The binder covers a surface built mostly from loops on a carbohydrate-binding domain-containing protein from Halobacteria. Prolines, threonines and aromatic rings offer places to pack, with acidic and basic side chains scattered around them. Every structure and change in binding described here comes from prediction, not experiment.

Target sequence: MKTTAVRRVSDPVPLGGDTTGTTWDRSEPVEIDQFLWTTPEDRPGTKVRALYDENALYLHYEVADRHSYATTTTLNGSVWEDSCVEFFASLRSGVCEGYVNFEINCIGTYHLGYGPDRVNRTVVEPKTAEAIRVQTSIDGPTKRPQTDDNEWWVAAELPFDALSELSGIEVSPSPGTRWRGNFYRLRSRPEPLYAAWNPVDAPEPDFHRPSGFGELRFR

Starting binder, 86 residues: SSSSSSSGSGSSAEEQRRRRIRELRFYIRELRRLLRKVIAEIEAYLNSGGSSDGSAREDYLANLEQRRIWIALIRKARAQLRALLQ

The predicted pose of the binder on its target:
């Protein structure tokens, strides 16, 4: 089981591509490097950074992949059909009955749900979603490899109040809080690819496996 | 094998082979699903008579190339699977 620190910050967290020389320097980067279930010829890496303050969790994904594809533009749409990064987590320490799935395609469309398993889930309501901020390097739908860049990025601000409203749990992590969670990367074009921070031991693709979650340690 | 035992904590060669077979079967199944979707998009474009919209035409040409790629990947994955089943 891999673990990572999520450090508390008081300076503004920029939602942009460049992390060097910013508040993101306080983060402990991790790699989405466990490739699962398929056999793509390439193994593009993804670096993840996480920080928090009293109001929100902040996530940054840097995807070293020139191949990007996304056509989903509707909140809670089928973003997993696109080039996508993901964060799954239980929202409290100890025994967990439910987890969020925050899935963001390369153009910033996202799906955010909560529930105990793949089938029994609710999704964030549009009014609650208004408080969530997502920025990406790619502005709109894309169906072709980019020739000028070898990477794309996603940065997100995920307010704890939004998570509380979605889950019905009071979400207010503080130093010492531990969440069970994982980070994922997937892509359908040109070749299907599935990758995880902590490996998932499943006979067929299924990221809804809390037993494979690592641990986020809030500091 | 129904009675295999592991030495230490590692996977056996037979477990690795079985895992690889399952992975290839899934990969082929997923590629076929994606292929069916892109074929449907290609057919929808052709059936609509959509030759005048430059963006729609560019998407169509990209889908033709993607169809070719997925057909080739399916053939390669089937050959790999066949080799493992021998």
């Amino acid at each position: 089981m891999k673990t990572t620190a999520v450090r508390r910050v008081s300076d503004p967290v920029p939602l942009g591509g460049d992390t060097t020389g910013t508040t993101w320097d306080r983060s402990e980067p991790v790699e989405i490097d466990q490739f699962l279930w398929t056999t793509p010829e390439d193994r593009p890496g993804t670096k993840v950074r996480a920080l928090y303050d009293e109001n929100a969790l902040y996530l940054h994904y840097e995807v070293a992949d020139r191949h990007s594809y996304a056509t989903t533009t509707t909140l809670n749409g089928s973003v997993w059909e696109d080039s996508c990064v993901e964060f799954f987590a239980s929202l409290r320490s100890g025994v967990c009955e439910g987890y969020v799935n925050f899935e963001i395609n390369c153009i910033g469309t996202y799906h955010l749900g909560y529930g105990p398993d793949r089938v029994n889930r609710t999704v964030v309501e549009p009014k609650t979603a208004e408080a969530i901020r997502v920025q990406t390097s790619i502005d709109g739908p894309t169906k072709r490899p980019q020739t000028d860049d070898n990477e794309w990025w996603v940065a997100a601000e995920l307010p704890f109040d939004a998570l509380s409203e979605l889950s019905g749990i009071e979400v207010s992590p503080s130093p010492g809080t531990r969440w069970r969670g994982n980070f994922y990367r997937l892509r359908s074009r040109p070749e299907p690819l599935y990758a995880a921070w902590n490996p998932v031991d499943a006979p067929e693709p299924d990221f809804h496996r809390p037993s494979g979650f690592g641990e986020l340690r809030f500091r | 094998s129904s009675s295999s035992s592991s030495s230490g904590s590692g996977s056996s060669a037979e477990e690795q082979r079985r895992r690889r077979i399952r992975e290839l079967r899934f990969y082929i199944r997923e590629l076929r699903r994606l292929l069916r979707k892109v074929i449907a998009e290609i057919e929808a474009y052709l059936n609509s008579g959509g030759s005048s919209d430059g963006s729609a035409r560019e998407d169509y040409l990209a889908n033709l190339e993607q169809r070719r790629i997925w057909i080739a990947l399916i053939r390669k994955a089937r050959a790999q699977l066949r080799a493992l089943l021998q």

The binder meets this surface with two helices. On the first, Glu23, Phe26, Tyr27, Leu31 and Leu34 rest against a patch formed by the target's Trp37, Thr38, Ser188, Pro192, Tyr194 and Pro205. The second runs past the target's Lys143, Arg144 and the loop from Arg189 to Glu191. Each round mutates the running best, initially this starting design, and is compared with it.

## Round 1: positions 46 and 58

Mutating leucine 46 to asparagine and glutamate 58 to aspartate is predicted to be harmless, with no gain either, so the running best stays. Position 46, on the first helix, has no lasting target contact in either form. On the second helix, the shorter Asp58 still touches the target's Arg144 but loses the salt bridge, a hint that this bridge matters little.

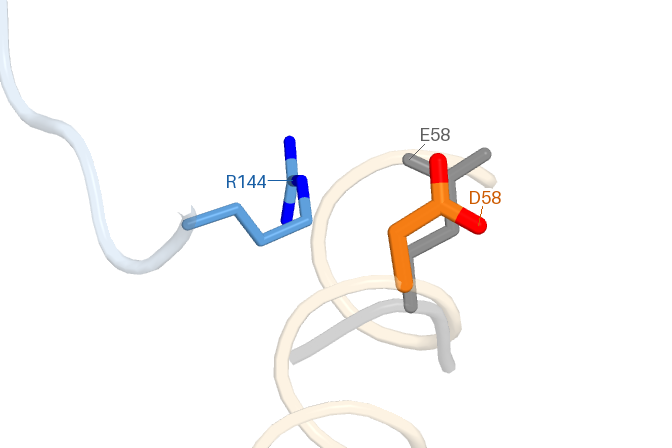
Glutamate 58 to aspartate beside the target's Arg144, with the old side chain gray, the new one orange and target residues blue. Each close-up shows one of several predicted models, with close polar atoms joined by dashes; only those that persist from model to model count as bonds in the text.

## Round 2: position 73

With leucine 73 changed to phenylalanine, the binder is predicted to bind worse, and leucine stays. Both side chains lie against the target's Glu191 from the second helix. The contacts leave the loss unexplained, though a rigid ring may fit less comfortably beside this charged loop.

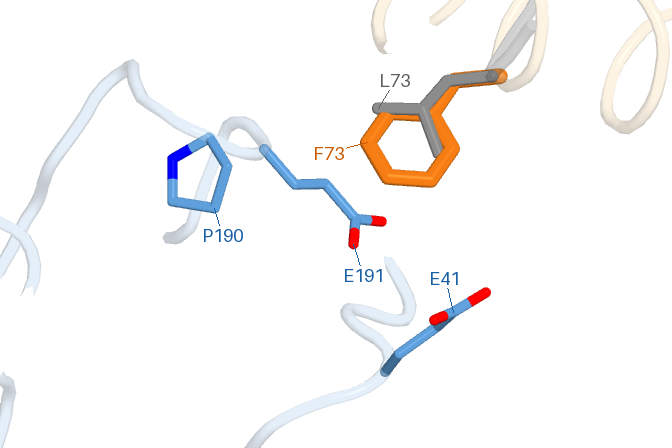
Leucine 73 to phenylalanine, with the target's Glu41, Pro190 and Glu191.

## Round 3: positions 31 and 37

Leucine 31 to methionine, together with lysine 37 to arginine, scores below the running best and is dropped. Both first-helix residues keep their partners: Met31 touches the target's Pro192, and Arg37 pairs with its Glu81. However, the binder's Tyr27 loses contact with Pro192. Packing around that proline may be disturbed, but neither mutation can be singled out.

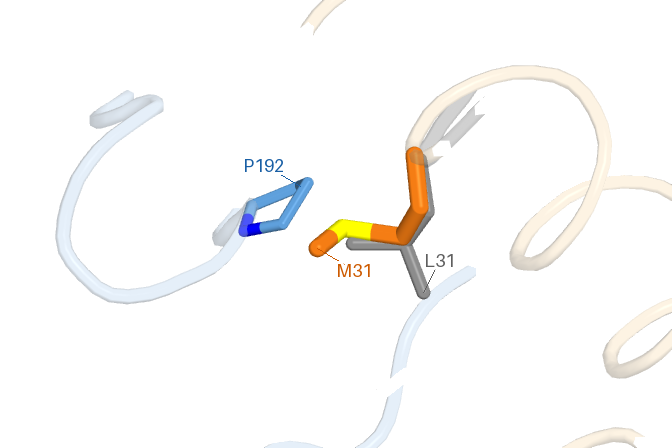
Leucine 31 to methionine at the target's Pro192.

## Round 4: position 26

Changing phenylalanine 26 to leucine leaves predicted affinity about level, and the running best stands. The ring contacts the target's Thr38, Tyr194 and Pro205, whereas leucine meets Trp37 and Glu204. The binder's Glu58 also loses its salt bridge. An aromatic ring appears dispensable at this first-helix position.

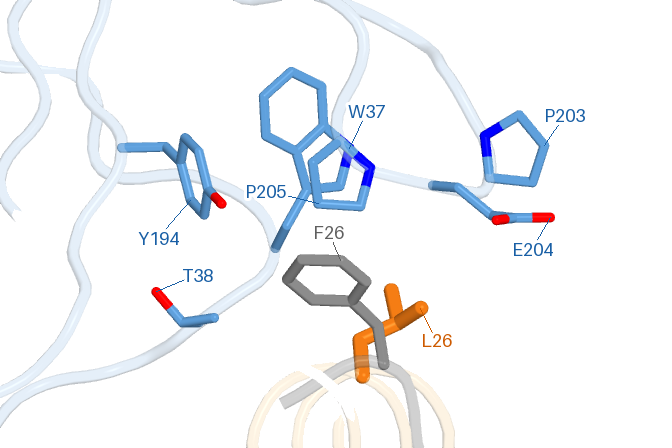
Phenylalanine 26 to leucine among the target's Trp37, Thr38, Tyr194, Glu204 and Pro205.

## Round 5: position 26

Mutating phenylalanine 26 to isoleucine is predicted to be helpful, and this design becomes the running best. Isoleucine keeps the target's Pro205 and exchanges Thr38 and Tyr194 for Trp37. The binder's Glu23 gains contact with the target's Thr39, while its Leu73 leaves Glu191. Since leucine is the same size and brings no gain, shape probably matters: branching near the backbone may let isoleucine reach the tryptophan and proline together.

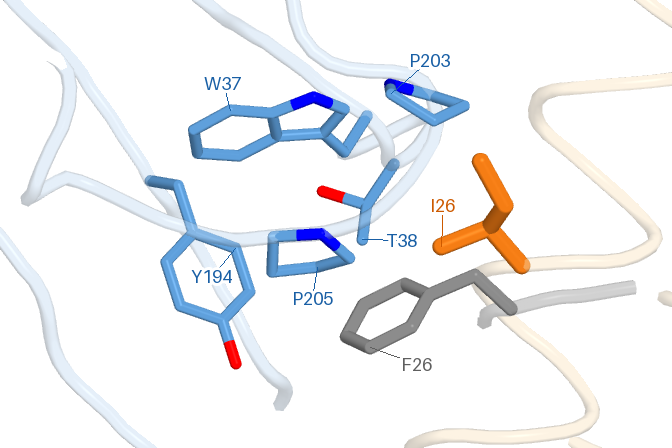
Phenylalanine 26 to isoleucine, with the target's Trp37, Thr38, Tyr194 and Pro205.

## Round 6: position 58

Glutamate 58 to arginine scores about the same as the running best and is not kept. The packing and salt bridge with the target's Arg144 disappear, and the new arginine finds no stable partner. As in round 1, this suggests that the ion pair adds little, perhaps because water competes for both charges.

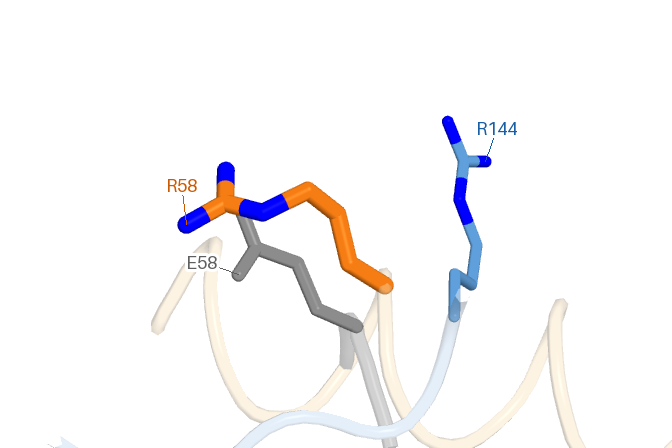
Glutamate 58 to arginine near the target's Arg144.

## Round 7: position 37

When lysine 37 is mutated to glutamate, predicted affinity decreases sharply, so lysine stays. The binder loses a salt bridge to the target's Glu81 and puts a negative charge in its place, which plausibly repels that acid. New contacts from the binder's Tyr27 and Leu73, to the target's Thr39 and Glu191 respectively, do not compensate. Two charge reversals can evidently have very different costs.

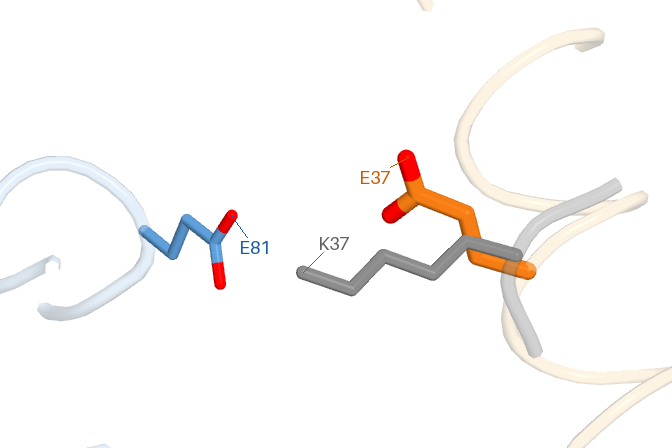
Lysine 37 to glutamate near the target's Glu81.

## Round 8: positions 22 and 80

The design with arginine 22 to asparagine and glutamine 80 to leucine is predicted to bind more weakly and is set aside. Position 22, on the first helix, only grazes the target's Pro203 before and after. Position 80, on the second, has no persistent target contact. The contacts do not account for this result.

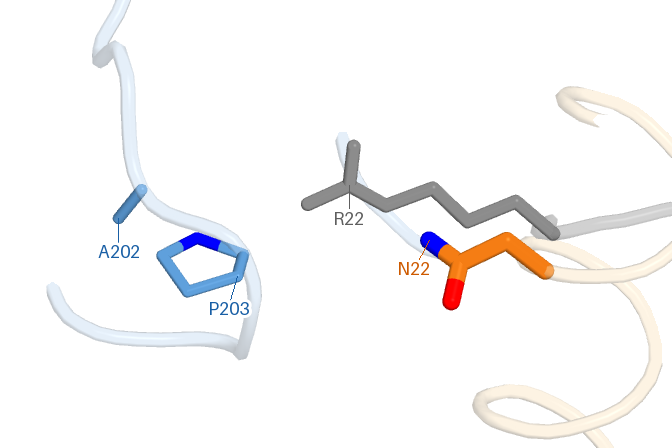
Arginine 22 to asparagine beside the target's Ala202 and Pro203.

## Round 9: position 23

Mutating glutamate 23 to alanine scores far below the running best, and glutamate is retained. Glu23 lies against the target's Thr39, whereas alanine merely brushes Thr39 and Trp37. The binder's Glu30 and Leu73 gain contacts, but the likely cost is lost reach. A charged side chain can pack with its carbon stem, and a methyl group cannot fill the same space.

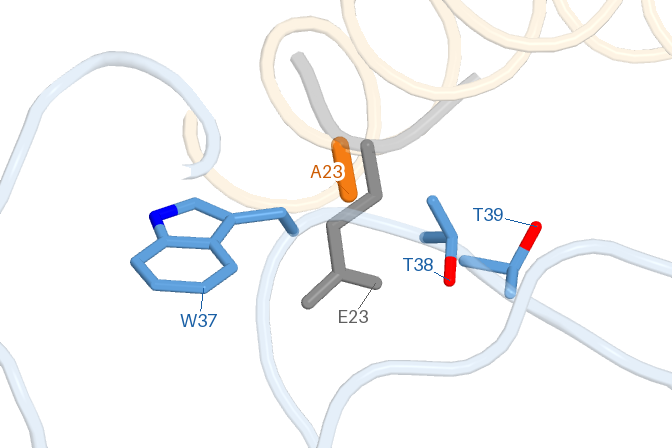
Glutamate 23 to alanine, with the target's Trp37, Thr38 and Thr39.

## Round 10: position 24

Leucine 24 to isoleucine is predicted to be harmful and is not carried forward. A faint contact with the target's Thr39 vanishes, and the binder's Glu30 shifts its packing from the target's Pro192 to Pro205. Isoleucine is generally less comfortable in a helix than leucine, so it may alter how the first helix sits.

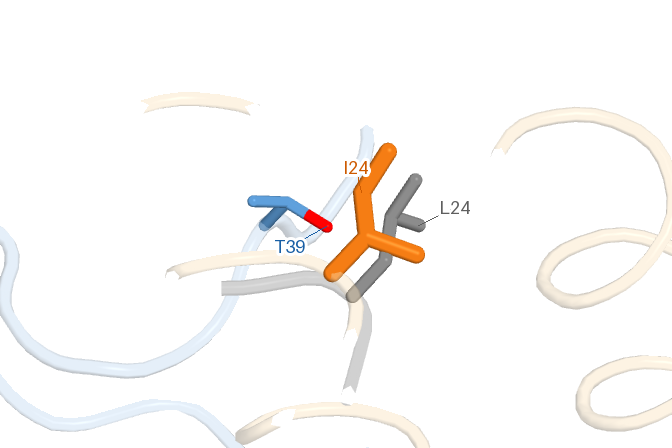
Leucine 24 to isoleucine near the target's Thr39.

## Round 11: position 31

With leucine 31 mutated to tyrosine, the binder is predicted to bind far worse, and leucine remains. Leu31 rests on the target's Pro192. The tyrosine variant cannot be placed reliably on the target, so its contacts are unknown. The ring may simply be too large for this spot.

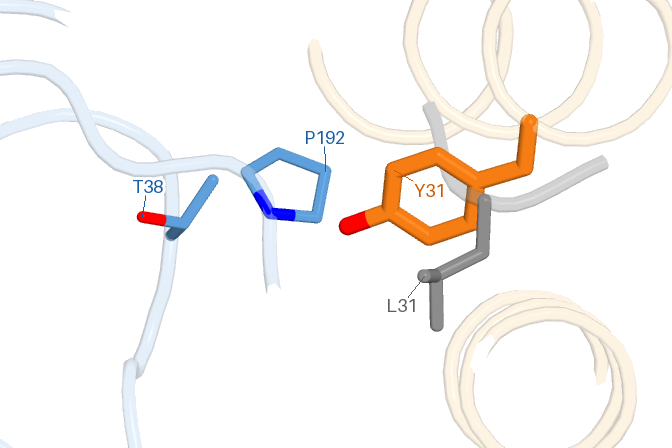
Leucine 31 to tyrosine, with the target's Thr38 and Pro192.

## Round 12: positions 63 and 70

Combining asparagine 63 to aspartate with tryptophan 70 to tyrosine increases predicted affinity, and both enter the running best. Asn63 hydrogen-bonds to the target's Arg189, whereas Asp63 forms salt bridges with both Arg189 and Lys143, a natural match for this basic patch. Tyr70 gives up tryptophan's packing on Arg189 and moves its hydrogen bond from the target's Pro190 backbone to that of Ser188. The binder's Ala62 and Leu73 also gain contacts. These two second-helix mutations arrive together, so their contributions cannot be separated.

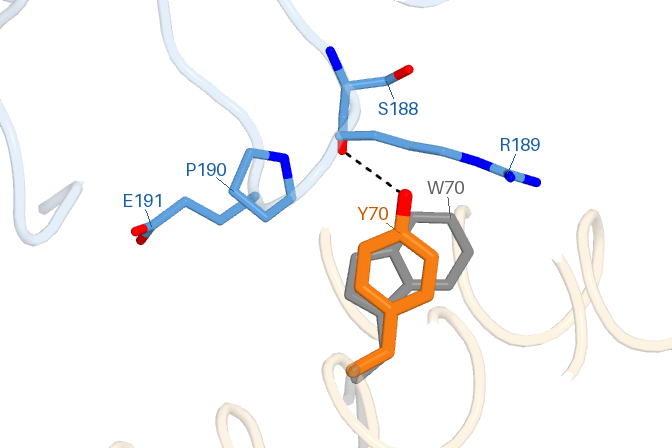
Tryptophan 70 to tyrosine along the target's Ser188, Arg189, Pro190 and Glu191.

## Round 13: positions 66 and 70

Glutamine 66 to aspartate, paired with tyrosine 70 to arginine, is predicted to bind worse and is discarded. Asp66 gains a salt bridge to the target's Arg189 but loses glutamine's packing and backbone hydrogen bond at Pro190. Arg70 keeps the bond to the target's Ser188, yet brings positive charge close to Arg189. Either cost could outweigh the new bridge.

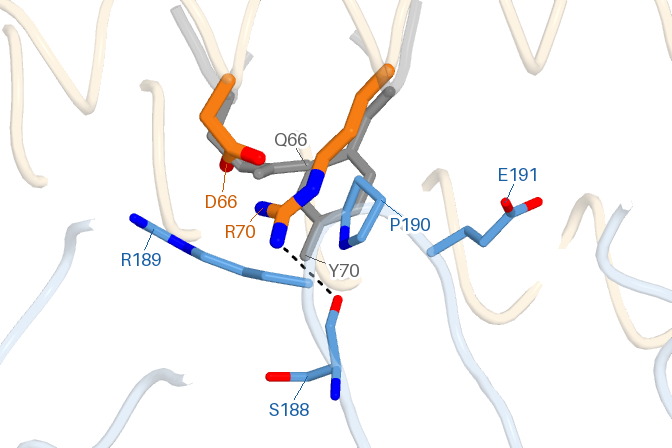
Glutamine 66 to aspartate and tyrosine 70 to arginine, with the target's Ser188 to Glu191.

## Round 14: positions 30 and 63

Predicted affinity decreases with glutamate 30 to methionine and aspartate 63 to glutamate, and neither is kept. On the first helix, Met30 still touches the target's Pro192 and Tyr194 but loses the hydrogen bond to the tyrosine. Glu63 holds the target's Arg189 and releases Lys143. The binder's Ile26 also slips from the target's Trp37 and Pro205 to Glu204, and its Glu23 leaves Thr39, so the loss may have several sources.

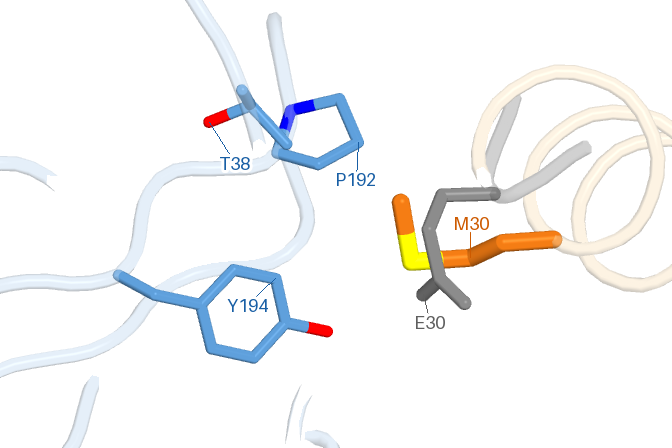
Glutamate 30 to methionine, with the target's Thr38, Pro192 and Tyr194.

## Round 15: positions 30 and 70

The pair glutamate 30 to aspartate and tyrosine 70 to glutamine scores below the running best, which stays. Asp30 preserves the hydrogen bond to the target's Tyr194 but no longer packs against it or Pro192. Gln70 bonds to the target's Pro190 backbone instead of Ser188, and the binder's Arg33 loses its salt bridge to the target's Glu81. Glutamate may suit position 30 because it both packs and bonds, though the second mutation clouds that inference.

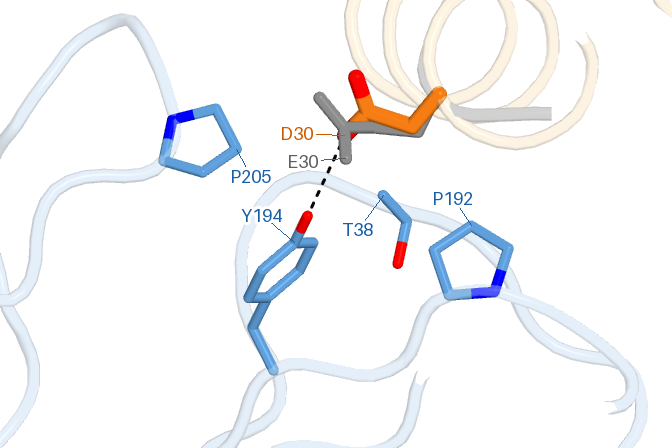
Glutamate 30 to aspartate, with the target's Pro192, Tyr194 and Pro205.

## Round 16: positions 26 and 63

With isoleucine 26 to threonine and aspartate 63 to glutamate, the binder is predicted to bind much more weakly, and both are dropped. Thr26 still meets the target's Trp37 and Pro205. Glu63 keeps both salt bridges, although it and the binder's Ala62 stop packing on the target's Lys143. A smaller, polar residue between two rings is a plausible cost, as is the longer acid.

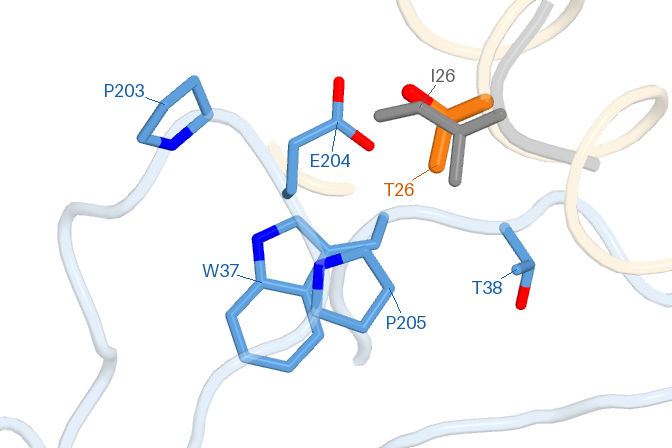
Isoleucine 26 to threonine, with the target's Trp37, Thr38 and Pro205.

## Round 17: positions 30 and 34

Glutamate 30 to aspartate with leucine 34 to phenylalanine is predicted to be very harmful, leaving the running best unchanged. Asp30 again keeps its hydrogen bond and loses its packing. Phe34, one turn along the helix, touches the target's Ser188 and Pro192 as leucine does. The larger drop than in round 15 may reflect crowding by the ring, but neither mutation is tested alone.

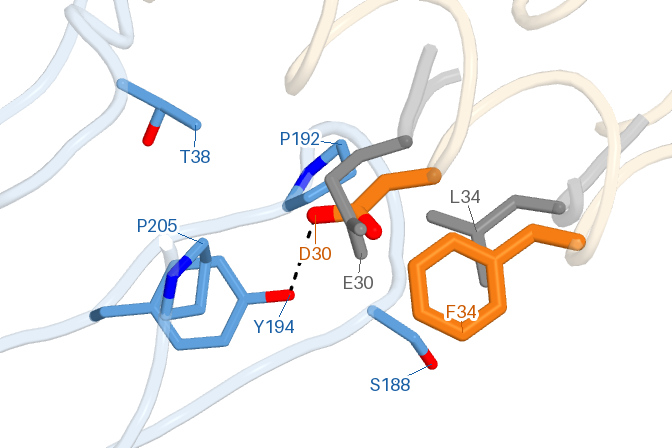
Glutamate 30 to aspartate and leucine 34 to phenylalanine, with the target's Ser188, Pro192 and Tyr194.

## Round 18: positions 34 and 41

Mutating leucine 34 to glutamine and the binder's glutamate 41 to tyrosine makes little difference to predicted affinity, and the pair is not adopted. Gln34 keeps the target's Ser188 but loses Pro192. Tyr41, further along the first helix, trades a salt bridge with the target's Lys143 for glancing contacts with Tyr69, Thr71, Lys143 and Arg189. Both positions seem to allow some change, unless their effects cancel.

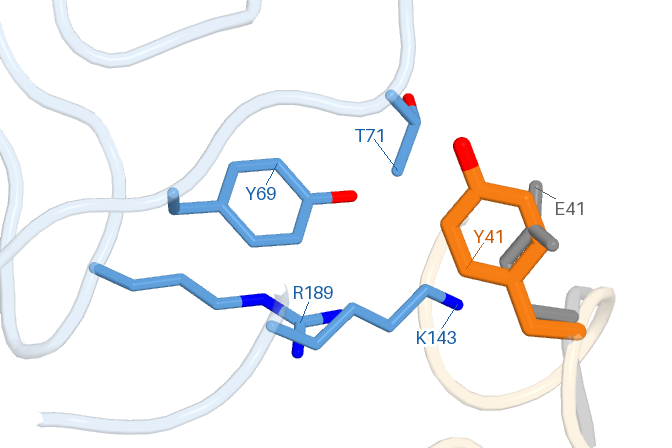
Glutamate 41 to tyrosine in the binder, near the target's Tyr69, Thr71, Lys143 and Arg189.

## What the predictions favor

The best design overall comes from round 12 and carries phenylalanine 26 to isoleucine, asparagine 63 to aspartate and tryptophan 70 to tyrosine. It is predicted to bind far better than the start, with a confidently modelled interface.

Final binder: SSSSSSSGSGSSAEEQRRRRIRELRIYIRELRRLLRKVIAEIEAYLNSGGSSDGSAREDYLADLEQRRIYIALIRKARAQLRALLQ

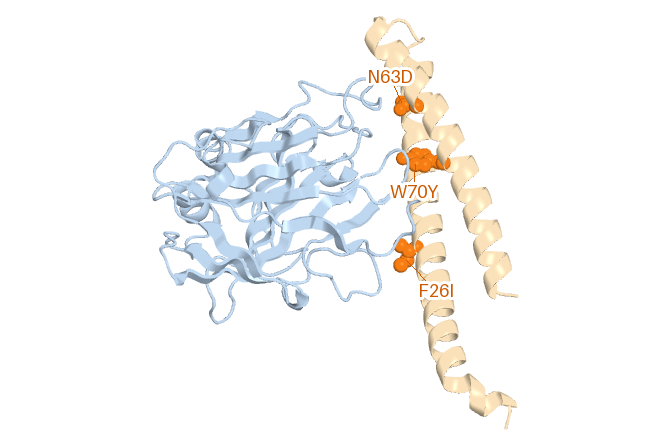
The whole final complex, with the target pale blue, the binder pale orange and the side chains that differ from the start as orange spheres.

On the binder's first helix, the predictions favor closely fitted side chains: isoleucine at 26 against the target's Trp37 and Pro205, and leucine at 31 against Pro192. Position 23 needs enough length to reach the target's Trp37 and Thr39, and position 37 favors lysine facing Glu81. Glutamate at 30, packing and bonding to the target's Tyr194, is supported less directly, through paired mutations.

On the second helix, the favored combination is aspartate at 63 between the target's Lys143 and Arg189, with glutamine at 66 and tyrosine at 70 bonding to the backbone of Pro190 and Ser188. The binder's position 58 is tolerant, even of opposite charge.

The predictions argue against aromatic rings at binder positions 31 and 73, alanine at 23, isoleucine at 24 and an acid at 37. More tentatively, they discourage a polar residue at 26, a ring at 34, a longer acid at 63 and a positive charge at 70 beside the target's Arg189.